Antibody Fv substitutions against a Bacillaceae nucleotidyltransferase

The surface covered by this antibody Fv lay along the C-terminal strand of a Bacillaceae nucleotidyltransferase and spread onto neighbouring strands, helices and the N-terminal segment. It offered exposed backbone, aromatic and aliphatic side chains, and several charged residues. All structures and binding outcomes described here were computed predictions, not measurements.

Target sequence: MIIPKNVNDQIVEISQKSPCIKKVVLFGSRAYGDNKERSDIDLAVFAPEISQREWAKFIELIDESLETLLKIDLVLWETAPEKLKEEIKKCHYVLYEK

Starting Fv: VH: QVQLQESGPGLVKPSETLSLTCTVSGGSINDYRYSWGWIRQPPGKGLEWIGSIDPLGNTRYNPSLKSRVTISVDTSKNQFSLKMNSMTAADTAVYYCARAHYGGFGFDSDGGGNYFDYWGQGTLVTVSS VL: QSALTQPPSVSGAPGQRVAISCTGSSAITDSDNTFHWYQQLPRTAPKLLIYGNSNRPSGVPDRFSGSQSGTSASLVITGLQPEDEADYFCQSGHFLSSPHVFGTGTKVTVL

This is the structural model for those sequences.
């Protein structure tokens, strides 16, 4: 499994409860399929109308709620560098789409 | 070789729900490199992607159809299914199931992604009273 | 627009070259995305012909070639054969909206 099923389901649940979140995608080694068991979970989040405060709350919810020891790295799509956006578009796995 | 076979009724009454199943053989529906899609083609017309499901159970839908489409997977039967509510005459089409290759899951990365490499034979669904 | 634009038909004599355009926009497909092509023989399912802009699956003759420029793509058939008479569909998508957008389709007629 690219990521644990329970972690996927928790990410989906949190995203559904967060009205500003439009899409969440997995990228990085886990999306390429060359990850190790303890590799970070890299997520890009699409939320064009999210405020800085709402974004910080979403990060906090993910950090507090996910039942995993894996590090979750979150990137807001709207502020990501263009080179990173190009890499994400090449290789990603869609976990949530509103 | 992977083979896909659609099954379900060929005739649906207006306002009723279409239910189709795709049986996958020669490969596992749980293979994380692939997603499983439904595509339709009205007679004499072009192809329209309806939606797709991946092994984690995450779905994506054509925005124009999303409000009335549900795709699900049954891993124990190696099958995935389509339900489409509120059928009208405009939904008369040949319905295909197909396997999509995820972009970037190929280790050589030369193929891009999201292309449908294996298709079922298609099943005609007519919406008529 | 929810589809990539293709000419409705093209024709050529056996041995000739035909080209099929597939025209998108930034609303329909990303300029750095890839295009795929499908051949549909009469009364059959579509079959993958070209993937990732220019790659041919095993069994597809080298007279079929594809290319991409921005939000547009082209399929070229050289040495046209009678068995090439079919419908041809391009496909791409937009990362943020619909991952699968098909073209309107082109019927190739061999004269």
């Amino acid at each position: 499994m690219i990521i644990p099923k329970n972690v996927n389901d928790q990410i989906v649940e949190i995203s559904q409860k967060s009205p500003c979140i439009k899409k969440v995608v997995l990228f990085g080694s886990r999306a390429y399929g060359d990850n190790k068991e303890r590799s970070d979970i890299d997520l890009a989040v699409f939320a064009p109308e999210i405020s800085q405060r709402e974004w910080a709350k979403f990060i906090e919810l993910i950090d507090e709620s996910l039942e995993t020891l894996l590090k979750i790295d979150l990137v807001l799509w709207e502020t990501a560098p263009e080179k990173l956006k190009e890499e994400i578009k090449k290789c990603h796995y869609v976990l949530y789409e509103k | 070789q992977v083979q896909l076979q659609e099954s379900g009724p060929g005739l649906v009454k207006p306002s009723e729900t279409l239910s189709l199943t795709c049986t996958v053989s020669g490969g596992s529906i749980n293979d994380y490199r692939y997603s499983w899609g439904w595509i339709r083609q009205p007679p004499g017309k072009g192809l329209e992607w309806i939606g797709s499901i991946d092994p984690l159970g995450n779905t994506r839908y054509n925005p124009s159809l999303k409000s009335r489409v549900t795709i699900s997977v049954d891993t124990s039967k190696n099958q995935f299914s389509l339900k489409m509510n509120s059928m009208t005459a405009a939904d008369t089409a040949v319905y295909y199931c197909a396997r999509a290759h995820y972009g970037g899951f190929g280790f050589d990365s030369d193929g891009g992604g999201n292309y449908f490499d294996y298709w079922g034979q298609g099943t005609l669904v007519t919406v008529s009273s | 627009q929810s589809a990539l634009t293709q000419p409705p038909s093209v024709s050529g004599a056996p041995g000739q070259r035909v080209a099929i355009s597939c025209t998108g926009s930034s609303a329909i497909t990303d300029s750095d995305n890839t295009f795929h092509w499908y051949q549909q023989l009469p009364r059959t399912a579509p079959k993958l012909l070209i993937y990732g802009n220019s790659n041919r699956p095993s069994g597809v003759p080298d007279r079929f070639s594809g290319s991409q420029s921005g939000t547009s793509a082209s399929l070229v058939i050289t040495g046209l054969q009678p068995e090439d008479e079919a419908d041809y569909f391009c496909q791409s998508g937009h990362f943020l909206s619909s991952p699968h957008v098909f073209g309107t389709g082109t019927k190739v007629t061999v004269l």

HC and LC mark the binder's heavy and light chains, and numbering is sequential along each chain, with no antibody scheme applied. The parent sequence means the best design at the time each mutant was made.

1. HC F105I changed a CDR-H3 phenylalanine that rested against target I2, A31 and Y93. The substitution was predicted to have essentially no effect on binding and was not kept. The isoleucine only grazed target Y32 and C91, which suggested that the ring's packing had contributed little overall.

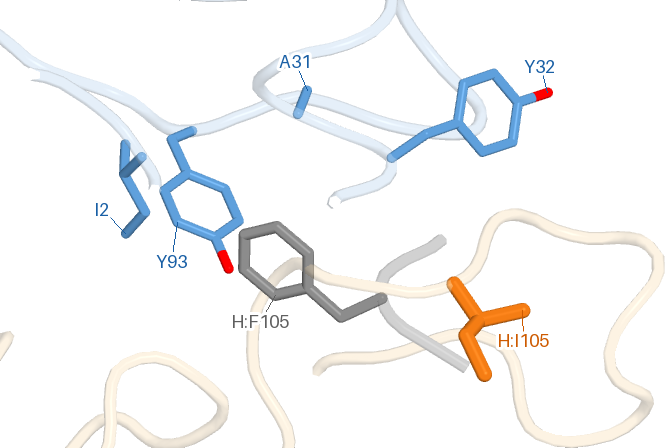
HC F105I is shown with target I2, A31, Y32 and Y93, with the old side chain gray, the new one orange and target residues blue. Dashes in these pictures mark polar contacts in a single prediction; the text counts only contacts that most of the models share.

2. HC D54N/F105I paired the same substitution with a change to a CDR-H2 aspartate that packed against and hydrogen-bonded to target Y93. In this binder, the pair boosted predicted binding, and the mutant became the parent sequence. HC N54 now hydrogen-bonded to the backbone of target V94, while HC I105 brushed target Y32 and G33. Since HC F105I alone had been neutral, the gain probably came from HC D54N, at least in this background. An amide can donate a hydrogen bond to a strand's backbone, which a carboxylate cannot.

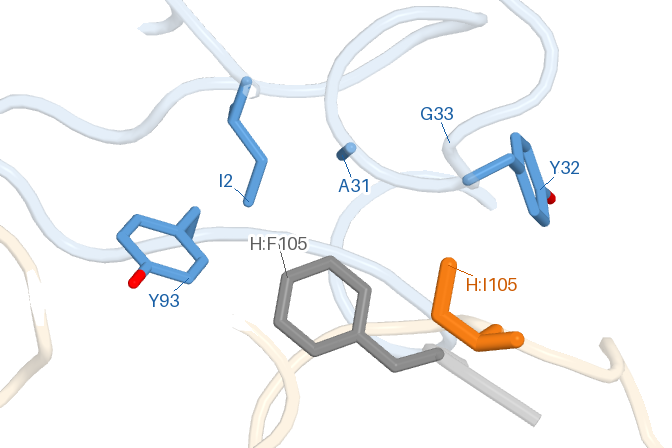
The HC F105I substitution of this mutant is shown with target I2, A31, Y32, G33 and Y93.

3. HC R60K altered a CDR-H2 arginine that lay against target V94 and formed a salt bridge with target E97, close to the like charge of target K23. The prediction was a large regression from the parent sequence, so the arginine stayed. The mutant could not be placed reliably on the target. Positive charge alone was apparently insufficient, and the reach and flat shape of the guanidinium group may have mattered.

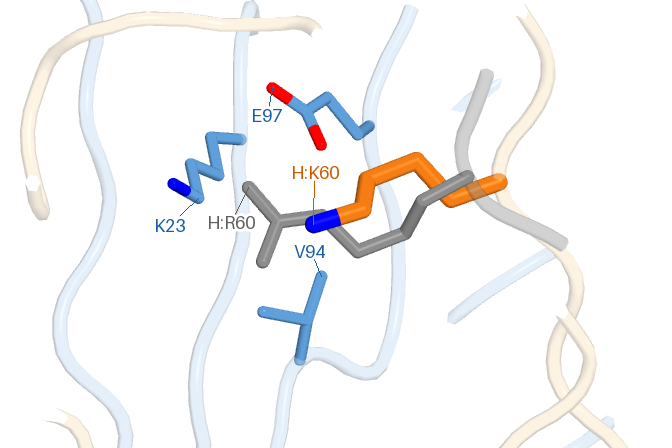
HC R60K is shown with target K23, V94 and E97.

4. HC L56F enlarged a CDR-H2 leucine that contacted target N8 and Y93 and made a backbone hydrogen bond to target K5. For this mutant, binding was expected to be much weaker than the parent sequence's, and it was dropped. The ring lay against target I3, N8, Y93 and L95, but HC N58 lost its hydrogen bond to target N8. Accommodating the extra bulk seemed to disturb the neighbouring part of the loop.

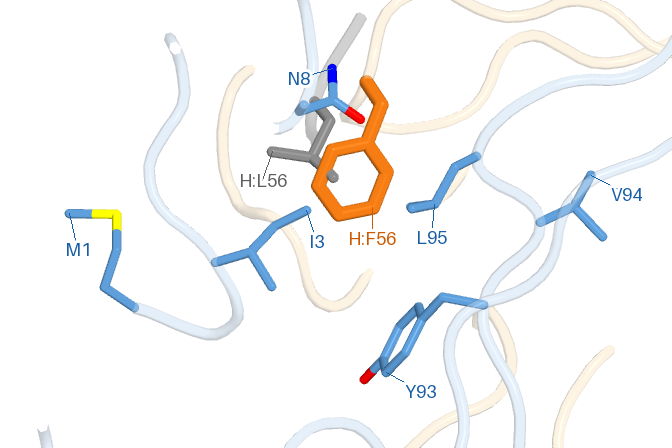
HC L56F is shown with target M1, I3, N8, Y93, V94 and L95.

5. HC N58G removed a CDR-H2 side chain that hydrogen-bonded to target N8 and the backbone of target L95, and also packed against the latter. The substitution greatly improved predicted binding and was carried forward. The glycine scarcely met target V94 and L95, but HC L56 gained packing against target I2 and I3 and a backbone hydrogen bond to target N8. The likely explanation was that the asparagine, despite its own bonds, had kept the loop from seating the leucine in this hydrophobic patch.

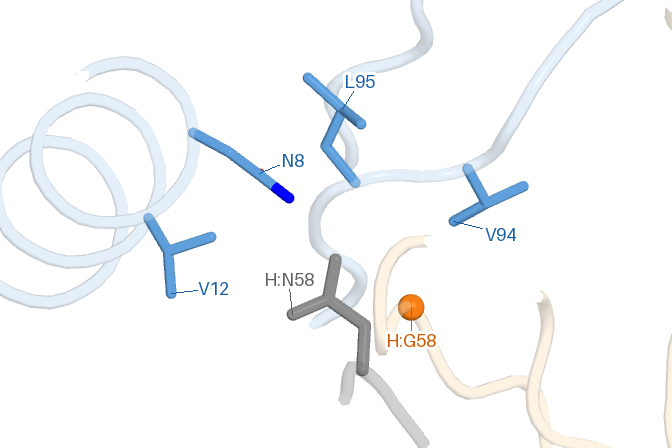
HC N58G is shown with target N8, V12, V94 and L95.

6. HC Y32W/LC L96Q changed a CDR-H1 tyrosine that touched target I2 and made a backbone hydrogen bond to target Y93, along with a CDR-L3 leucine that sat on target F46 and W77. In this binder, the pair sharply reduced modelled binding, and neither was kept. HC W32 retained only the backbone bond, and LC Q96 skimmed target K23, F46 and W77. HC L56 also lost target I3, and HC Y102 lost its hydrogen bond to the target V94 backbone. A polar amide probably suited the aromatic patch poorly, but its effect could not be separated from the tryptophan's.

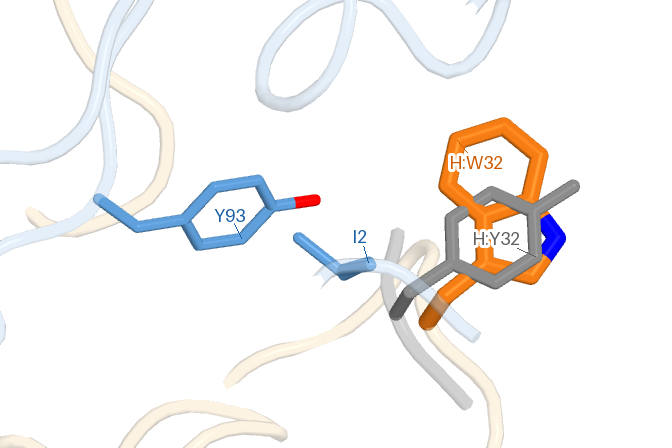
HC Y32W is shown with target I2 and Y93.

7. HC Y102L/G104I altered CDR-H3, where the tyrosine packed against target H92 and Y93 and hydrogen-bonded to the target V94 backbone, and the glycine lightly touched target A31, Y32, C91 and Y93. The computed result was no real change from the parent sequence, which was retained. HC L102 only grazed target Y93, and HC I104 found no consistent partner. Either the tyrosine's contacts were dispensable or the two substitutions offset each other.

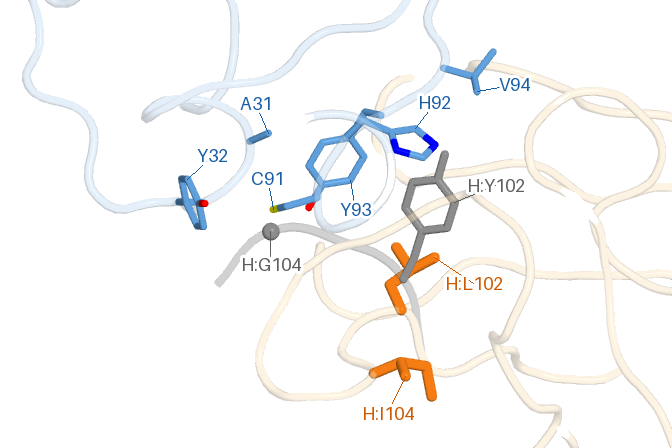
HC Y102L/G104I is shown with target A31, Y32, C91, H92, Y93 and V94.

8. HC T59V/LC D30N replaced a CDR-H2 threonine in marginal contact with target V94 and E97, and a CDR-L1 aspartate salt-bridged to target K89. Binding was expected to be far weaker than the parent sequence's, and the mutant was set aside. HC V59 brushed target E97 and LC N30 made no lasting contact, although LC S31 gained a hydrogen bond to target E86. Losing the charge pair was a plausible cause, but neither substitution was tried alone.

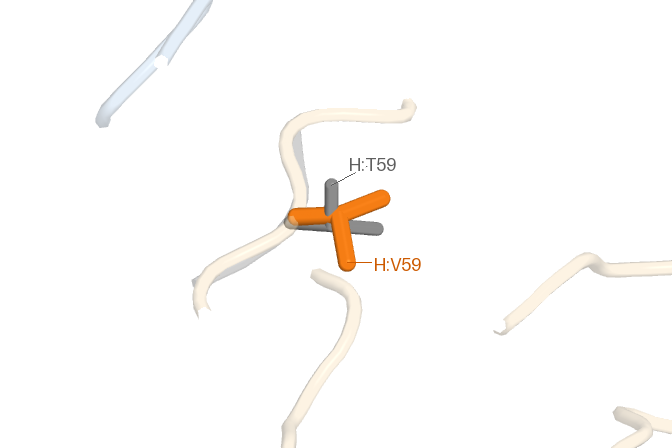
HC T59V is shown, with no target residue near enough to be drawn.

9. LC H94L changed a CDR-L3 histidine that had no persistent contact with the target. The substitution severely weakened predicted binding and was discarded. No dependable binding geometry emerged, so contacts did not explain the result. The histidine may have supported the loop that presented LC F95 and L96.

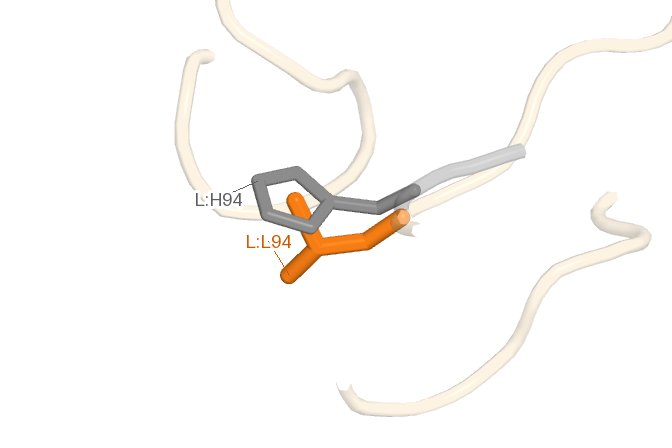
LC H94L is shown, with no target residue within drawing range.

10. HC Y102I replaced the tyrosine that lay against target H92 and Y93 and bonded to the target V94 backbone. In this binder, the substitution boosted computed binding, and it entered the parent sequence. HC I102 packed against target Y93, and HC N54 and I105 now did so too. A compact, beta-branched side chain may have let its neighbours close around that ring, outweighing the lost hydrogen bond. Leucine had brought no such gain, though it branches differently and had come with HC G104I.

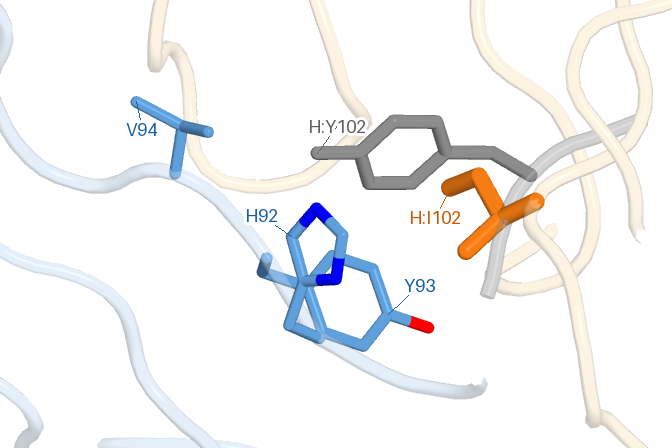
HC Y102I is shown with target H92, Y93 and V94.

11. LC F95Y added a hydroxyl to a CDR-L3 phenylalanine that nestled among target V25, F46, W77, K89 and H92 and made a backbone hydrogen bond to target K23. This was modelled as a steep regression from the parent sequence and was not adopted. The tyrosine kept the backbone bond but packed only against target W77 and K89, while LC D30 and D32 lost their salt bridges to that lysine. The largely hydrophobic pocket probably could not take the hydroxyl without displacing the ring and nearby CDR-L1.

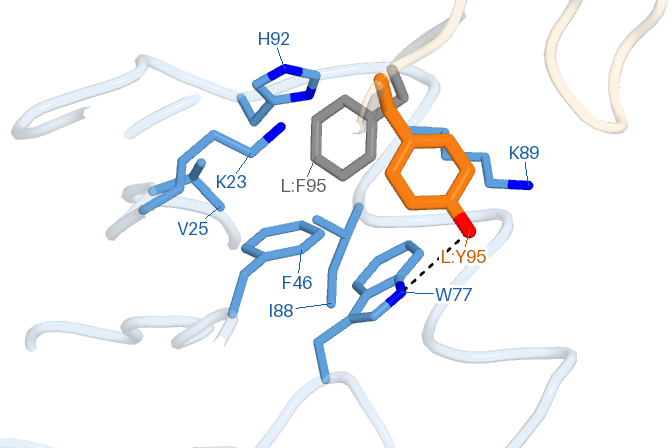
LC F95Y is shown with target K23, V25, F46, W77, I88, K89 and H92.

12. HC L56R replaced the leucine that by now sat among target I2, I3, Y93 and L95, with a backbone hydrogen bond to target N8. For this mutant, expected binding was much weaker than the parent sequence's, and the leucine stayed. The complex was too uncertain to assign contacts. Burying a long, charged side chain in so nonpolar a patch would presumably have been costly.

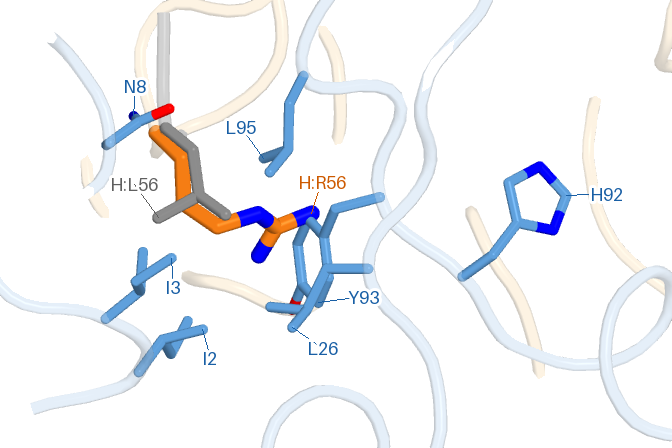
HC L56R, laid onto the parent sequence's pose, is shown with target I2, I3, N8, L26, H92, Y93 and L95.

13. HC Y32L changed a tyrosine whose contact at this stage was a backbone hydrogen bond to target Y93. The substitution had no appreciable effect on predicted binding and was not carried forward. The leucine kept that bond and packed against target I2, and HC I105 gained target Y32. However, HC N54 and I105 came away from target Y93, and LC D30 lost its salt bridge to target K89. The gains and losses appeared to cancel.

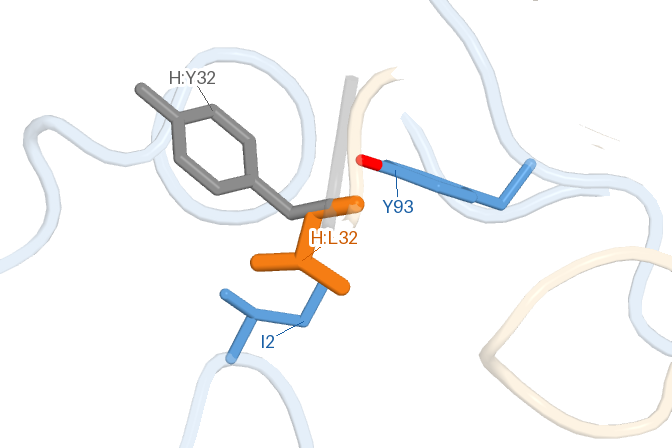
HC Y32L is shown with target I2 and Y93.

14. HC G103K put a side chain on a CDR-H3 glycine that only just reached target K90 and C91. In this binder, the substitution boosted predicted binding, and the mutant became the parent sequence. The new lysine lay against target K90, while HC N54 lost its packing on target Y93. As both lysines are positive, the benefit more likely came from contact between their aliphatic stems, or from a less flexible loop, than from charge.

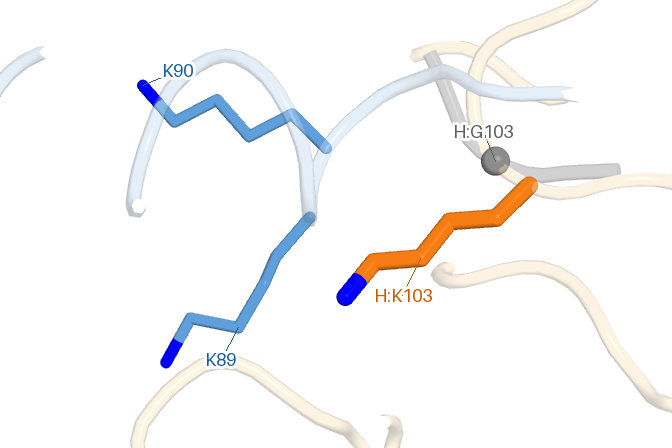
HC G103K is shown with target K89 and K90.

15. HC G58V/R60S changed the glycine that skimmed target V94 and L95, and the arginine that packed against target V94 and paired with target E97 near K23. The computed outcome was a major regression from the parent sequence, and both substitutions were dropped. HC V58 packed against target V94 and L95, and HC S60 hydrogen-bonded to target E97. Meanwhile, HC L56 lost target I2, I3 and its backbone bond to target N8, exactly what it had gained with the glycine. Renewed bulk and the missing salt bridge could each have contributed.

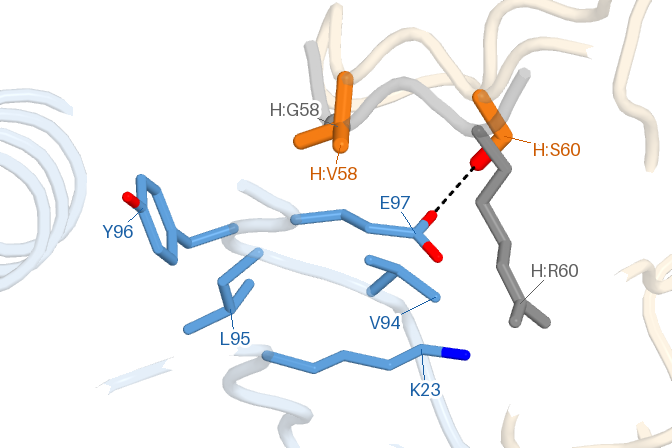
HC G58V/R60S is shown with target K23, V94, L95, Y96 and E97.

16. HC N54L replaced the asparagine that hydrogen-bonded to the target V94 backbone. Binding was expected to fall far below the parent sequence's, and the asparagine was retained. The mutant had no trustworthy placement on the target. Leucine is similar in size but its side chain cannot hydrogen-bond, so it may have left a backbone group covered and unpaired.

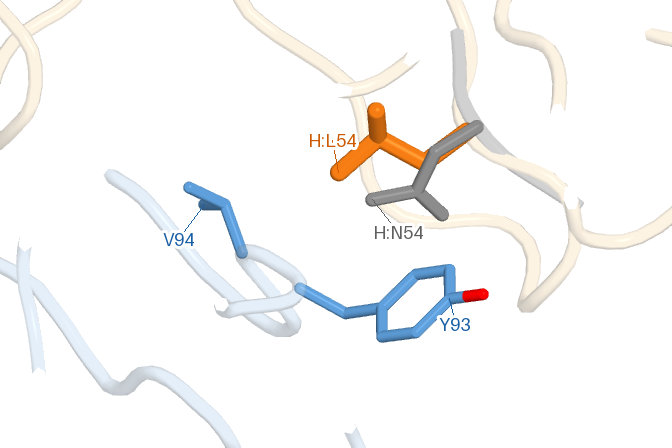
HC N54L, laid onto the parent sequence's pose, is shown with target Y93 and V94.

17. HC L56F was tried again, now with HC G58 nearby and the leucine contacting target I2, I3, Y93 and L95 and making a backbone hydrogen bond to target N8. The substitution greatly weakened modelled binding and was rejected. Phenylalanine kept all the same partners, so the contacts gave no explanation. Its poor showing in both backgrounds suggested that the patch preferred leucine's size and shape.

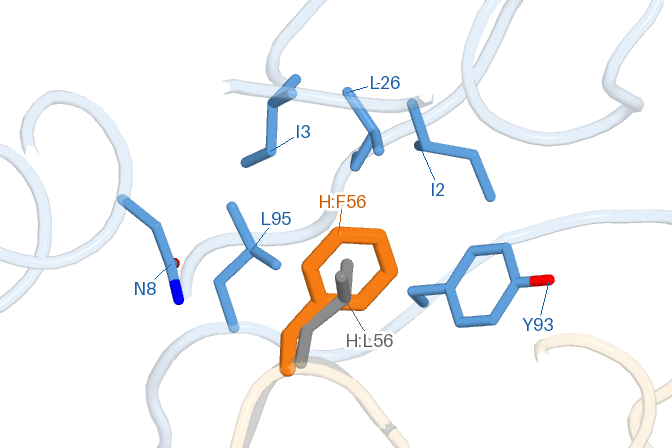
HC L56F is shown with target I2, I3, N8, L26, Y93 and L95.

18. HC I102P/LC F95M replaced the isoleucine resting on target Y93 and the phenylalanine that sat among target V25, F46, W77, K89 and H92 with a backbone bond to target K23. In this binder, the pair drastically reduced predicted binding, and the parent sequence stood. No reliable complex was obtained. Proline may have distorted CDR-H3, and flexible methionine may have filled the pocket less well than a ring, but the effects were not separable.

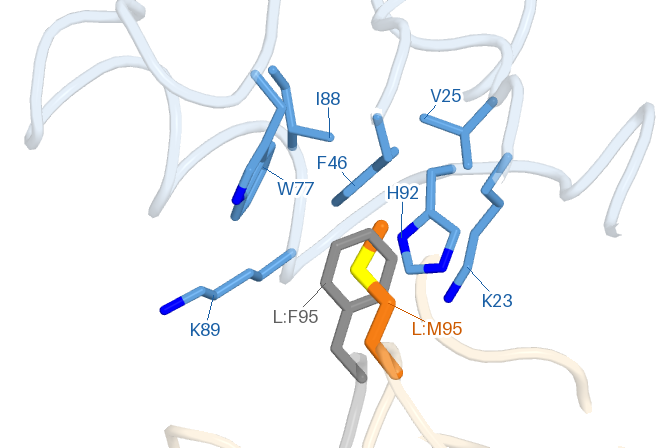
LC F95M is shown with target K23, V25, F46, W77, I88, K89 and H92.

The best design overall was mutant 14, carrying HC D54N/N58G/Y102I/G103K/F105I with an unchanged LC. It was predicted to bind far better than the starting Fv, and its interface was modelled with confidence.

Final Fv: VH: QVQLQESGPGLVKPSETLSLTCTVSGGSINDYRYSWGWIRQPPGKGLEWIGSINPLGGTRYNPSLKSRVTISVDTSKNQFSLKMNSMTAADTAVYYCARAHIKGIGFDSDGGGNYFDYWGQGTLVTVSS VL: QSALTQPPSVSGAPGQRVAISCTGSSAITDSDNTFHWYQQLPRTAPKLLIYGNSNRPSGVPDRFSGSQSGTSASLVITGLQPEDEADYFCQSGHFLSSPHVFGTGTKVTVL

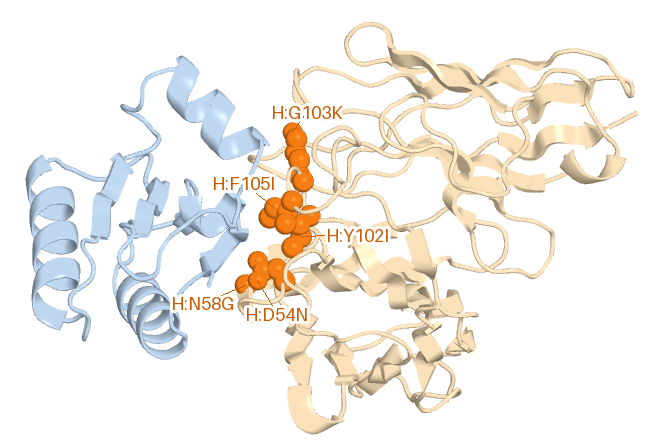
The whole final complex is shown with the target pale blue, the binder pale orange and side chains that differ from the start as orange spheres.

Against this target, the predictions favored a CDR-H2 fitted closely to the C-terminal strand. That meant an amide at HC 54 for the target V94 backbone, leucine at HC 56 for target I2, I3, Y93 and L95, glycine at HC 58, apparently to make room, and arginine at HC 60 for target V94 and E97. In CDR-H3 they favored isoleucine at HC 102 against target Y93 and lysine at HC 103 alongside target K90. HC 32, bonded through the backbone, accepted tyrosine or leucine, and HC 105 accepted phenylalanine or isoleucine.

On the LC, they favored phenylalanine at 95 in the pocket around target V25, F46 and W77, and histidine at 94 despite its lack of contact. Keeping hydrophobic LC L96 on target F46 and W77 and acidic LC D30 beside target K89 also looked preferable, though that evidence came from double mutants. The predictions argued against a ring or a positive charge at HC 56, leucine at HC 54, restored bulk at HC 58, and even the seemingly conservative lysine at HC 60 or tyrosine at LC 95.